A serine in an Asp-Ser-Ile motif, at the start of a helix, is the landmark of this site on the target, a phosphopantetheine-binding protein from Pinirhizobacter. All structures and outcomes here are model predictions, and none comes from an experiment.

Target sequence: MNSKIELSPAEDAALATVVSLLSDLTADYDISIPHDPYVELQGSLGLDSIDVTQLSSDLQSHYGPTVNLAEYCSRLDLDAIYHLSLGDIARYVTSVHSPGAS

Starting minibinder, 91 residues: SNELREKLRAIVVEAFAEVLEFAKRQAERKASPEARREEIKAILPSGPLVAAERVLRWLKETGQPLNIELIKEIIDEAAEEAEKRVEKLIN

Co-folded model of the target and the binder:
Amino acid sequence: MNSKIELSPAEDAALATVVSLLSDLTADYDISIPHDPYVELQGSLGLDSIDVTQLSSDLQSHYGPTVNLAEYCSRLDLDAIYHLSLGDIARYVTSVHSPGAS
Amino acid sequence: SNELREKLRAIVVEAFAEVLEFAKRQAERKASPEARREEIKAILPSGPLVAAERVLRWLKETGQPLNIELIKEIIDEAAEEAEKRVEKLIN
């Protein structure tokens, strides 16, 4: 649980993509995915690890092979995985996808 | 204890089996062998994620203490076995 999340414009754009993909995969759950970097996948939205696995697959399809959320999560402490927020994901994606301008 | 270790191992093994099944289903939707291999390799890191979630749930439900080193040992062992199975599937 992060005490403060400040996103750059690039990270905010990545958050929008995360929200869009997550909304698609949860369409049958009748829930709304907010554009809110503090929202946690498991802690706030109640998503299980299979849902997160699907999100990881969708992110890689969108961004290419350098983005692998599941691999990123495999390096985290158990506690950090439970508290993983949409903002954390957006920052991760931005950090590995755009080392250059594009 | 042996009994706790065996129970945790069973949970972890089942979690990796479920992730591998998921990976196989997703890969079947890809048009080329290369895309199928990439899909399976991309999903496999979810094994530790799913396993950890289930172990934590079980420990909480049964009041067992959190033993991070034991959990990591068991998950790492299962991940190594899963990698071997995946290499056989994609090669």

The binder's second helix supplies most of the starting interface, with help from the first and third. Substitutions are always in the binder, and each design is built on and compared with the best so far, called the working design.

The first design is p.Glu39Gln + p.Ser46Leu + p.Glu53Ser. Predicted call: reduces binding. In helix 2, Ser46 hydrogen-bonds to target Thr53 and Glu53 to target Ser49, while Glu39 grazes target Ser57. Losing those bonds may matter, but the variant has no reliable pose to confirm it.

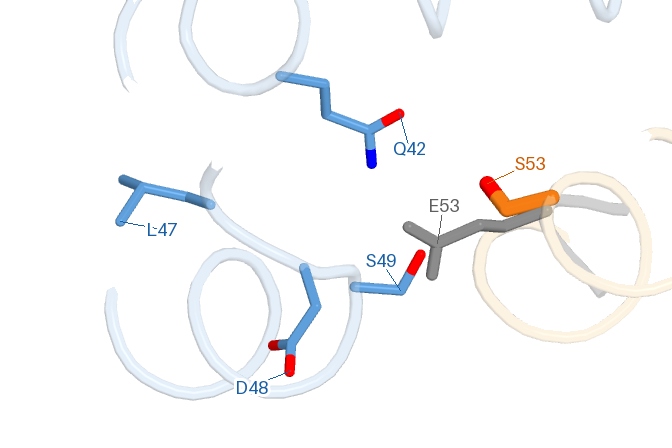
Close-up of p.Glu53Ser overlaid on the earlier pose, with the old side chain gray, the new one orange, and target Gln42, Asp48 and Ser49 blue. In every panel, a dashed line is a polar contact in that particular model; a bond that most other predictions lack is treated as absent in the text.

The p.Glu53Met variant is expected to roughly keep the working design's affinity. Methionine cannot reproduce glutamate's hydrogen bonds to target Ser49, and its placement is too uncertain to show what compensates. The starting design stays.

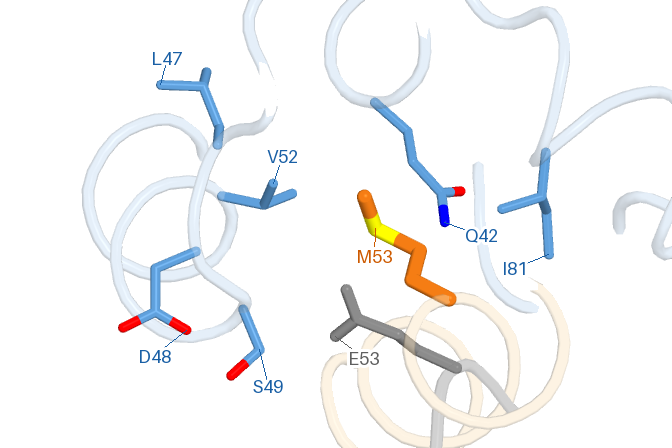
p.Glu53Met with target Gln42, Ser49 and Val52.

For p.Lys30Ile + p.Glu39Tyr + p.Leu49Ala, the predicted effect on binding is unfavorable. Binder Lys30, in a loop, and Glu39 contribute little contact, whereas Leu49 in helix 2 rests against target Val52 and Ile81. Alanine plausibly leaves that hydrophobic patch unfilled, though no dependable pose emerges.

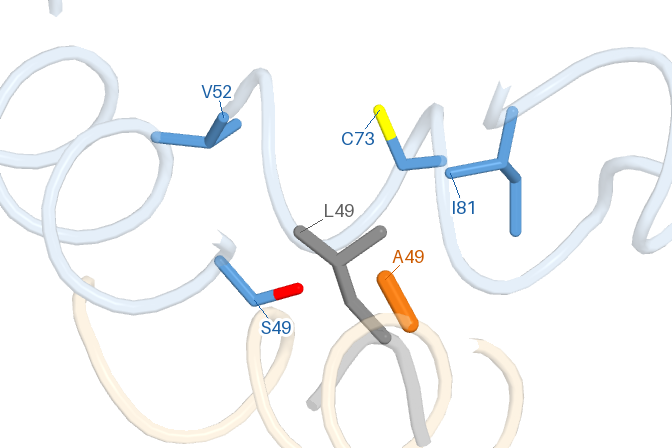
p.Leu49Ala overlaid on the earlier pose, with target Val52, Cys73 and Ile81.

On this prediction, p.Ala42Ile + p.Ser46Lys + p.Leu49Val would make binding weaker. All three alter helix 2 contacts, including Ala42's backbone hydrogen bond to target Asn68. Lysine may crowd target Thr53 and valine may fall short of target Val52, but the new arrangement is unresolved.

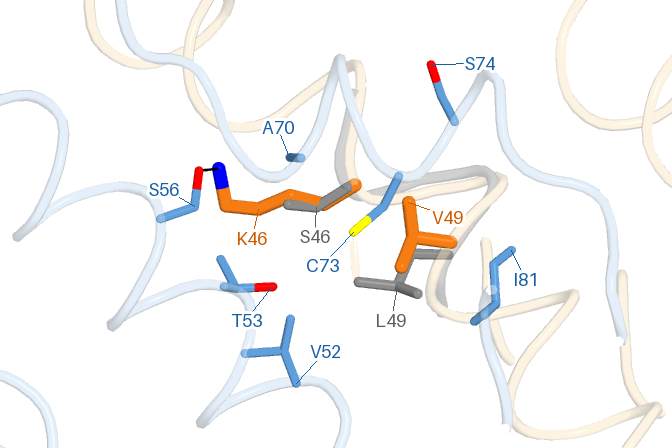
p.Leu49Val + p.Ser46Lys with target Val52, Thr53 and Ile81.

Next is p.Glu39Pro + p.Ala52Val + p.Glu53Lys. Predicted call: reduces binding. With no trustworthy pose, several causes remain possible: proline could distort helix 2, valine adds bulk where Ala52 meets target Leu78, and lysine cannot accept hydrogen bonds from target Ser49.

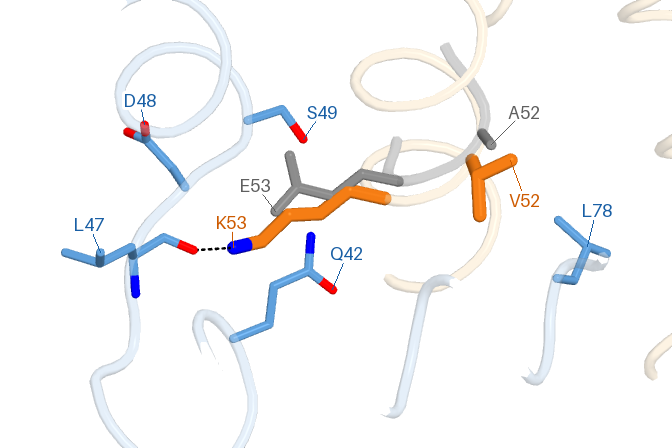
p.Glu53Lys + p.Ala52Val with target Asp48, Ser49 and Leu78.

The p.Ile68Glu variant is predicted to gain affinity and becomes the working design. This helix 3 position only brushes target Leu78, both before and after, so its contacts do not explain the gain.

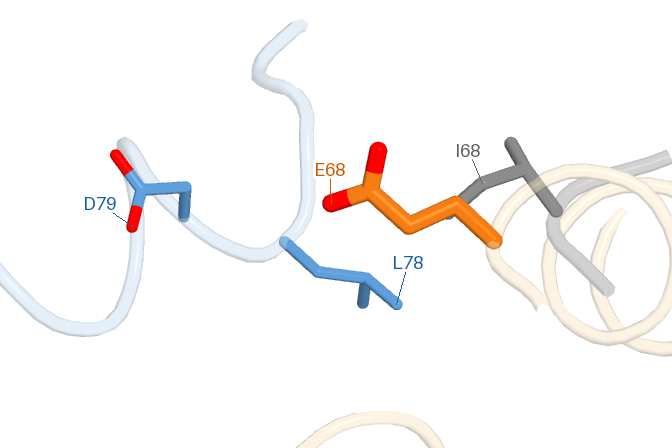
p.Ile68Glu with target Leu78 and Asp79.

The computed call on p.Phe22Tyr + p.Glu53Leu + p.Arg57Leu is unfavorable. Phe22 in helix 1 lies against target Thr53, Glu53 now hydrogen-bonds to target Gln42 and Ser49, and Arg57 skims target Asp48. The added hydroxyl or the lost polar groups could be responsible, as the variant's contacts are uncertain.

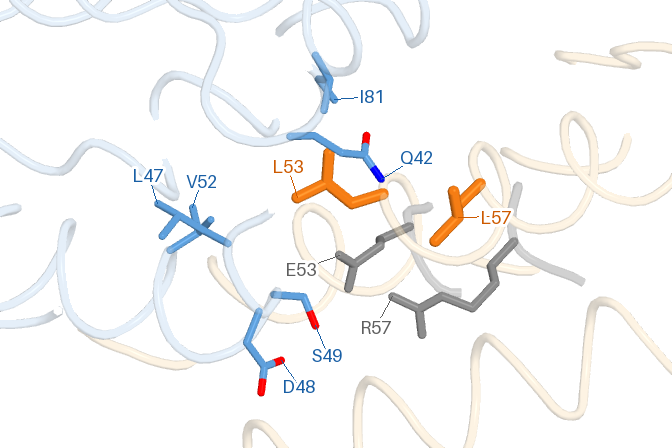
p.Glu53Leu + p.Arg57Leu with target Gln42, Asp48 and Ser49.

As modelled, p.Leu49Lys + p.Glu53Asn + p.Glu68Leu would make binding far weaker. No clear pose results, but lysine would bring a charge against hydrophobic target Val52 and Ile81. The design also shortens binder residue 53 and gives up the beneficial Glu68.

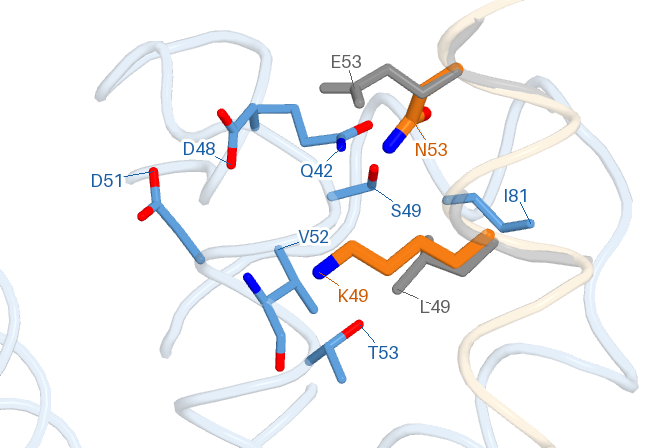
p.Glu53Asn + p.Leu49Lys overlaid on the earlier pose, with target Ser49, Val52 and Ile81.

Next is p.Pro45Glu. Predicted call: greatly reduces binding. Pro45 in helix 2 sits against target Ala70 and Glu71. In this background, glutamate may lose that fit and be repelled by target Glu71, although it cannot be placed with confidence.

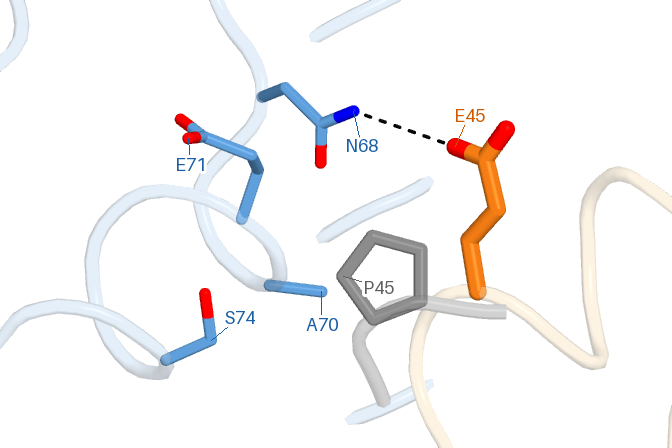
p.Pro45Glu with target Asn68, Ala70 and Glu71.

The p.Pro45Leu + p.Glu53Tyr + p.Arg57Lys variant is expected to lose much affinity. It puts larger side chains beside target Ala70 and Ser49 while keeping the positive charge near target Asp48. Crowding is one possible cause, with no settled pose to support it.

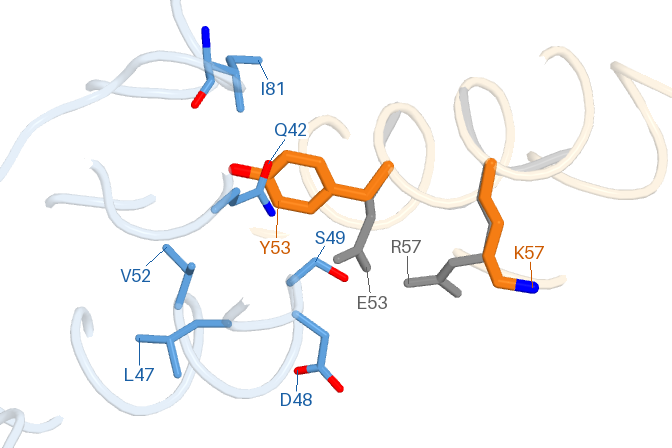
p.Glu53Tyr + p.Arg57Lys overlaid on the earlier pose, with target Gln42, Asp48 and Ser49.

For p.Glu18Trp + p.Val50Glu + p.Glu53Tyr, the predicted effect is unfavorable. Glu18 in helix 1 hardly reaches target Ile50, but binder Val50 and Glu53 both contact target Ser49. Replacing the pair may spoil the fit around that serine, though the resulting geometry is unclear.

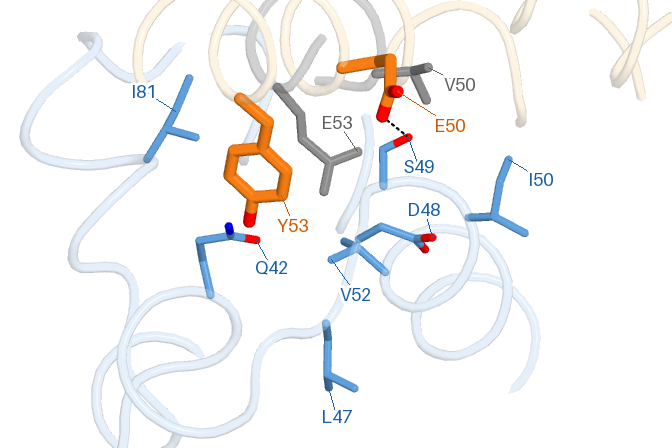
p.Glu53Tyr + p.Val50Glu with target Asp48, Ser49 and Ile50.

On this prediction, p.Glu53Met, now alongside Glu68, would make binding far stronger. Glutamate's bonds to target Ser49 give way to packing against target Gln42 and Val52 and a backbone hydrogen bond to Gln42. Binder Arg54 takes over bonding to target Ser49, Leu49 reaches target Ala70 and Leu56 reaches target Tyr82, while Ser46 loses its bond to target Thr53.

Flexible, nonpolar methionine appears to suit this spot and is carried forward. The same substitution is neutral with Ile68 in the binder, so its value depends on the background.

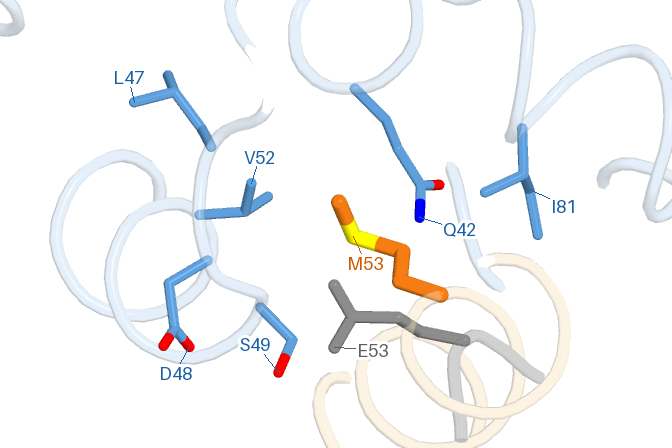
p.Glu53Met with target Gln42, Val52 and Ile81.

Next is p.Lys60Met. Predicted call: greatly reduces binding. Lys60 in helix 2 both lies along target Tyr82 and hydrogen-bonds to it. Methionine keeps a long chain but lacks the amine and yields no reliable pose, suggesting that the charged tip matters.

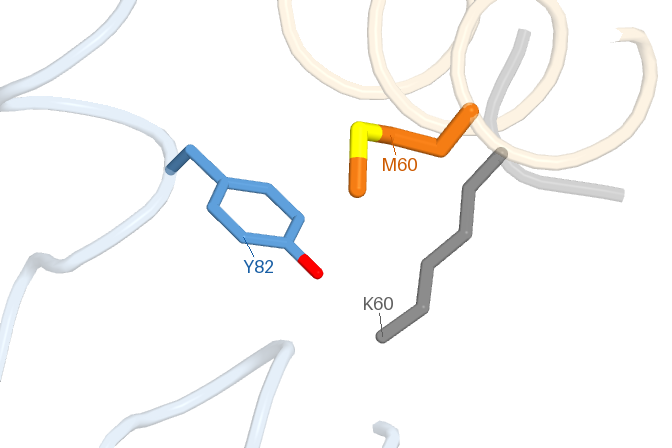
p.Lys60Met with target Tyr82.

The p.Phe22Leu variant is predicted to lose affinity sharply. Phenylalanine covers target Thr53 and Gln54, whereas leucine only grazes the threonine. Binder Leu49 also loses target Ile81, and Arg57 its hydrogen bond to the backbone of target Gly46, so the broad ring probably helps seat the whole binder.

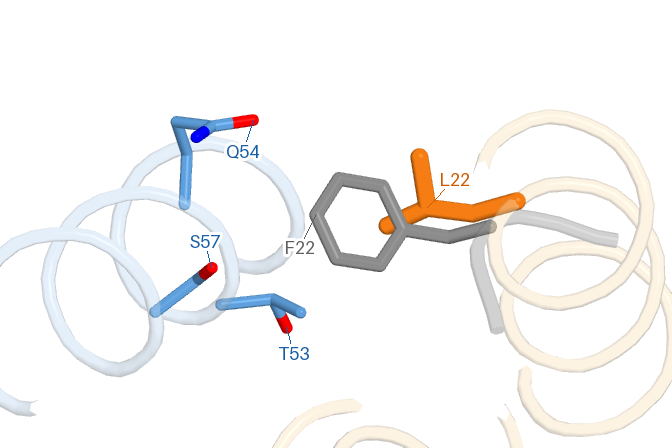
p.Phe22Leu with target Thr53, Gln54 and Ser57.

The computed call on p.Ser46Asn + p.Leu56Met + p.Glu73Ala is favorable, and all three are kept. Asn46, longer than serine, stays against target Thr53 and adds a hydrogen bond to target Ser56. Met56 retains leucine's contacts with target Leu78 and Tyr82, and position 73 in helix 3 has no lasting contact either way.

Elsewhere, binder Lys60 gains a salt bridge to target Asp79, Ala52 meets target Ile81 and Glu68 meets target Asp77. Binder Ala42 loses its bond to target Asn68, and Pro45 eases away from target Ala70 and Glu71. No single substitution can be credited.

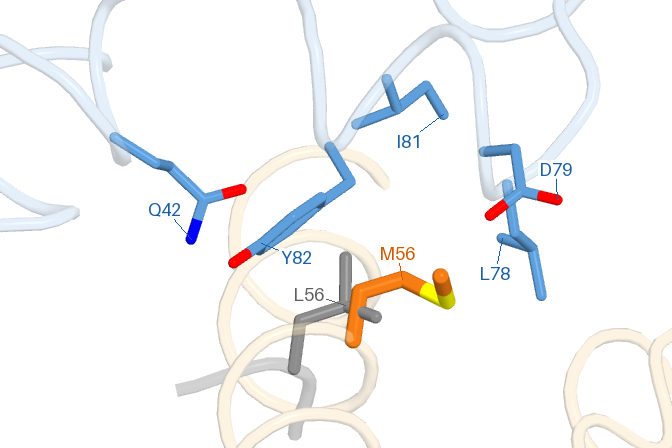
p.Leu56Met with target Leu78, Ile81 and Tyr82.

As modelled, p.Glu18Trp + p.Arg57Phe + p.Lys60Pro would make binding far weaker. Binder Glu18 and Arg57 make only glancing contacts, but proline removes Lys60's hold on target Asp79 and Tyr82 and may disrupt helix 2. That is a plausible cause, though it is not isolated and the pose is uncertain.

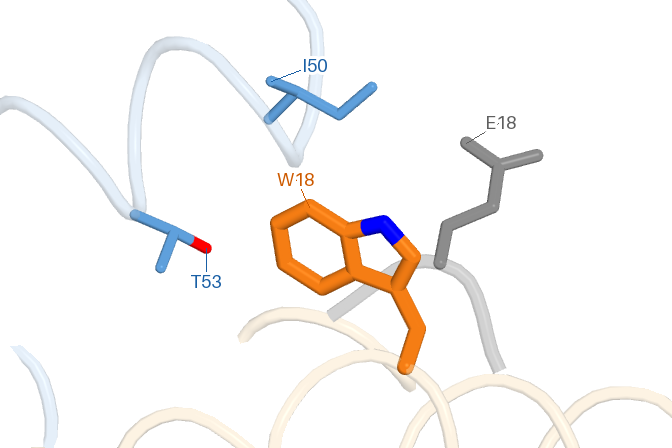
p.Glu18Trp with target Ile50 and Thr53.

Next is p.Pro45Glu + p.Arg54Ser + p.Lys72Arg. Predicted call: enhances binding. Glu45 hydrogen-bonds to target Asn68. Ser54 drops arginine's contact with target Ser49, which now bonds to binder Glu18. In helix 3, Arg72 keeps lysine's bond to the backbone of target Leu76 but not its packing against target Leu78.

All three enter the working design. Binder Pro45 has little contact left to lose by this stage, which may be why glutamate is now tolerated there.

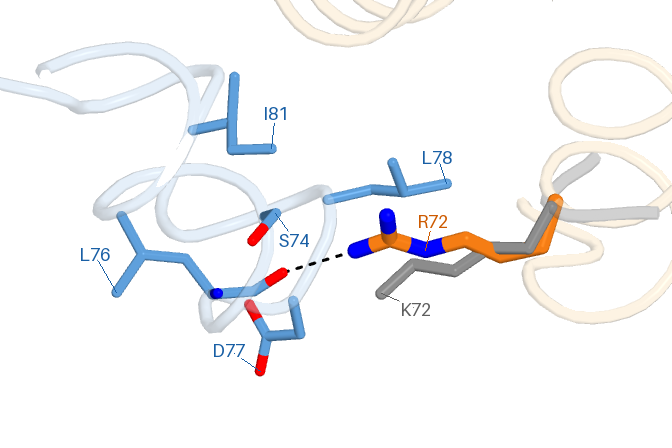
p.Lys72Arg with target Leu76, Asp77 and Leu78.

The p.Glu18Gln + p.Asn46Pro + p.Val50Leu variant is expected to lose much affinity. Gln18 loses the hydrogen bond to target Ser49 and Pro46 the one to target Ser56, while Leu50 still touches target Ser49. Binder Phe22 comes away from target Ile50 and Thr53, Leu49 leaves target Val52, and Glu68 sits near the like charge of target Asp77. Together these suggest a broadly loosened interface.

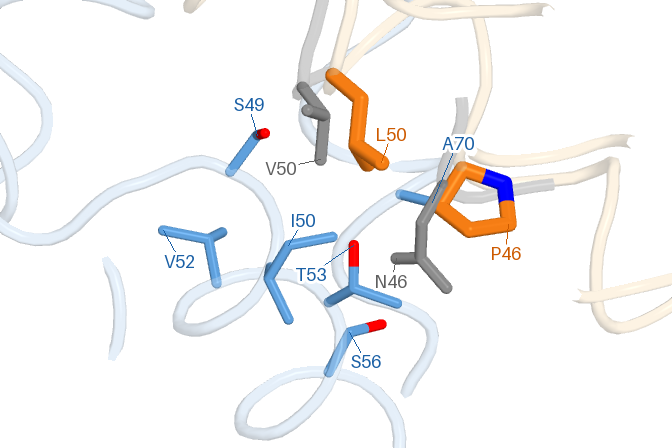
p.Val50Leu + p.Asn46Pro with target Ser49, Thr53 and Ser56.

The best design overall is p.Pro45Glu + p.Ser46Asn + p.Glu53Met + p.Arg54Ser + p.Leu56Met + p.Ile68Glu + p.Lys72Arg + p.Glu73Ala. It has a confidently modelled interface and is predicted to bind far better than the start.

Final sequence: SNELREKLRAIVVEAFAEVLEFAKRQAERKASPEARREEIKAILENGPLVAAMSVMRWLKETGQPLNEELIRAIIDEAAEEAEKRVEKLIN

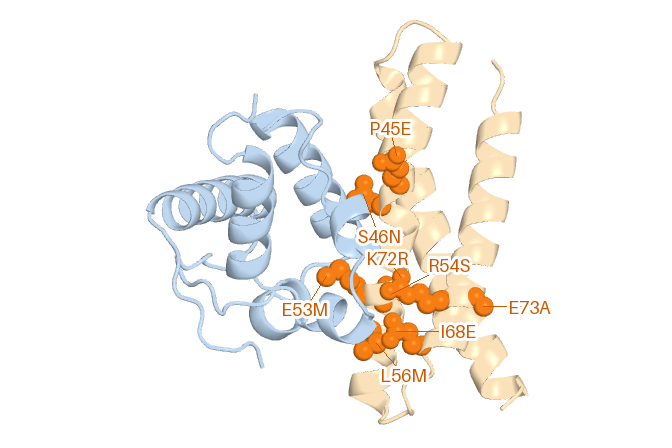
The final complex, with the target pale blue, the binder pale orange, and side chains that differ from the start as orange spheres.

Against this target, the predictions favor a nonpolar center on binder helix 2: Leu49 against target Val52, Leu69 and Cys73, Ala52 against target Ile81, Met53 against target Leu41, Gln42 and Val52, and Met56 against target Leu78 and Tyr82. An aromatic Phe22 flanks it over target Ile50, Thr53 and Gln54, and a positive Lys60 meets target Asp79 and Tyr82.

Around this center they favor polar partners: Glu18 for target Ser49, Glu45 for target Asn68, Asn46 for target Ser56, and Glu68 and Arg72 for the backbone of target Leu78 and Leu76, respectively. The clearest things to avoid in the binder are trading the ring at 22 for leucine and the charge at 60 for methionine. Small or charged residues at 49 and new prolines in helix 2 also look unfavorable, though they appear only in combinations. Met53 and Glu45 are favored conditionally, since each fares differently as the rest of the binder changes.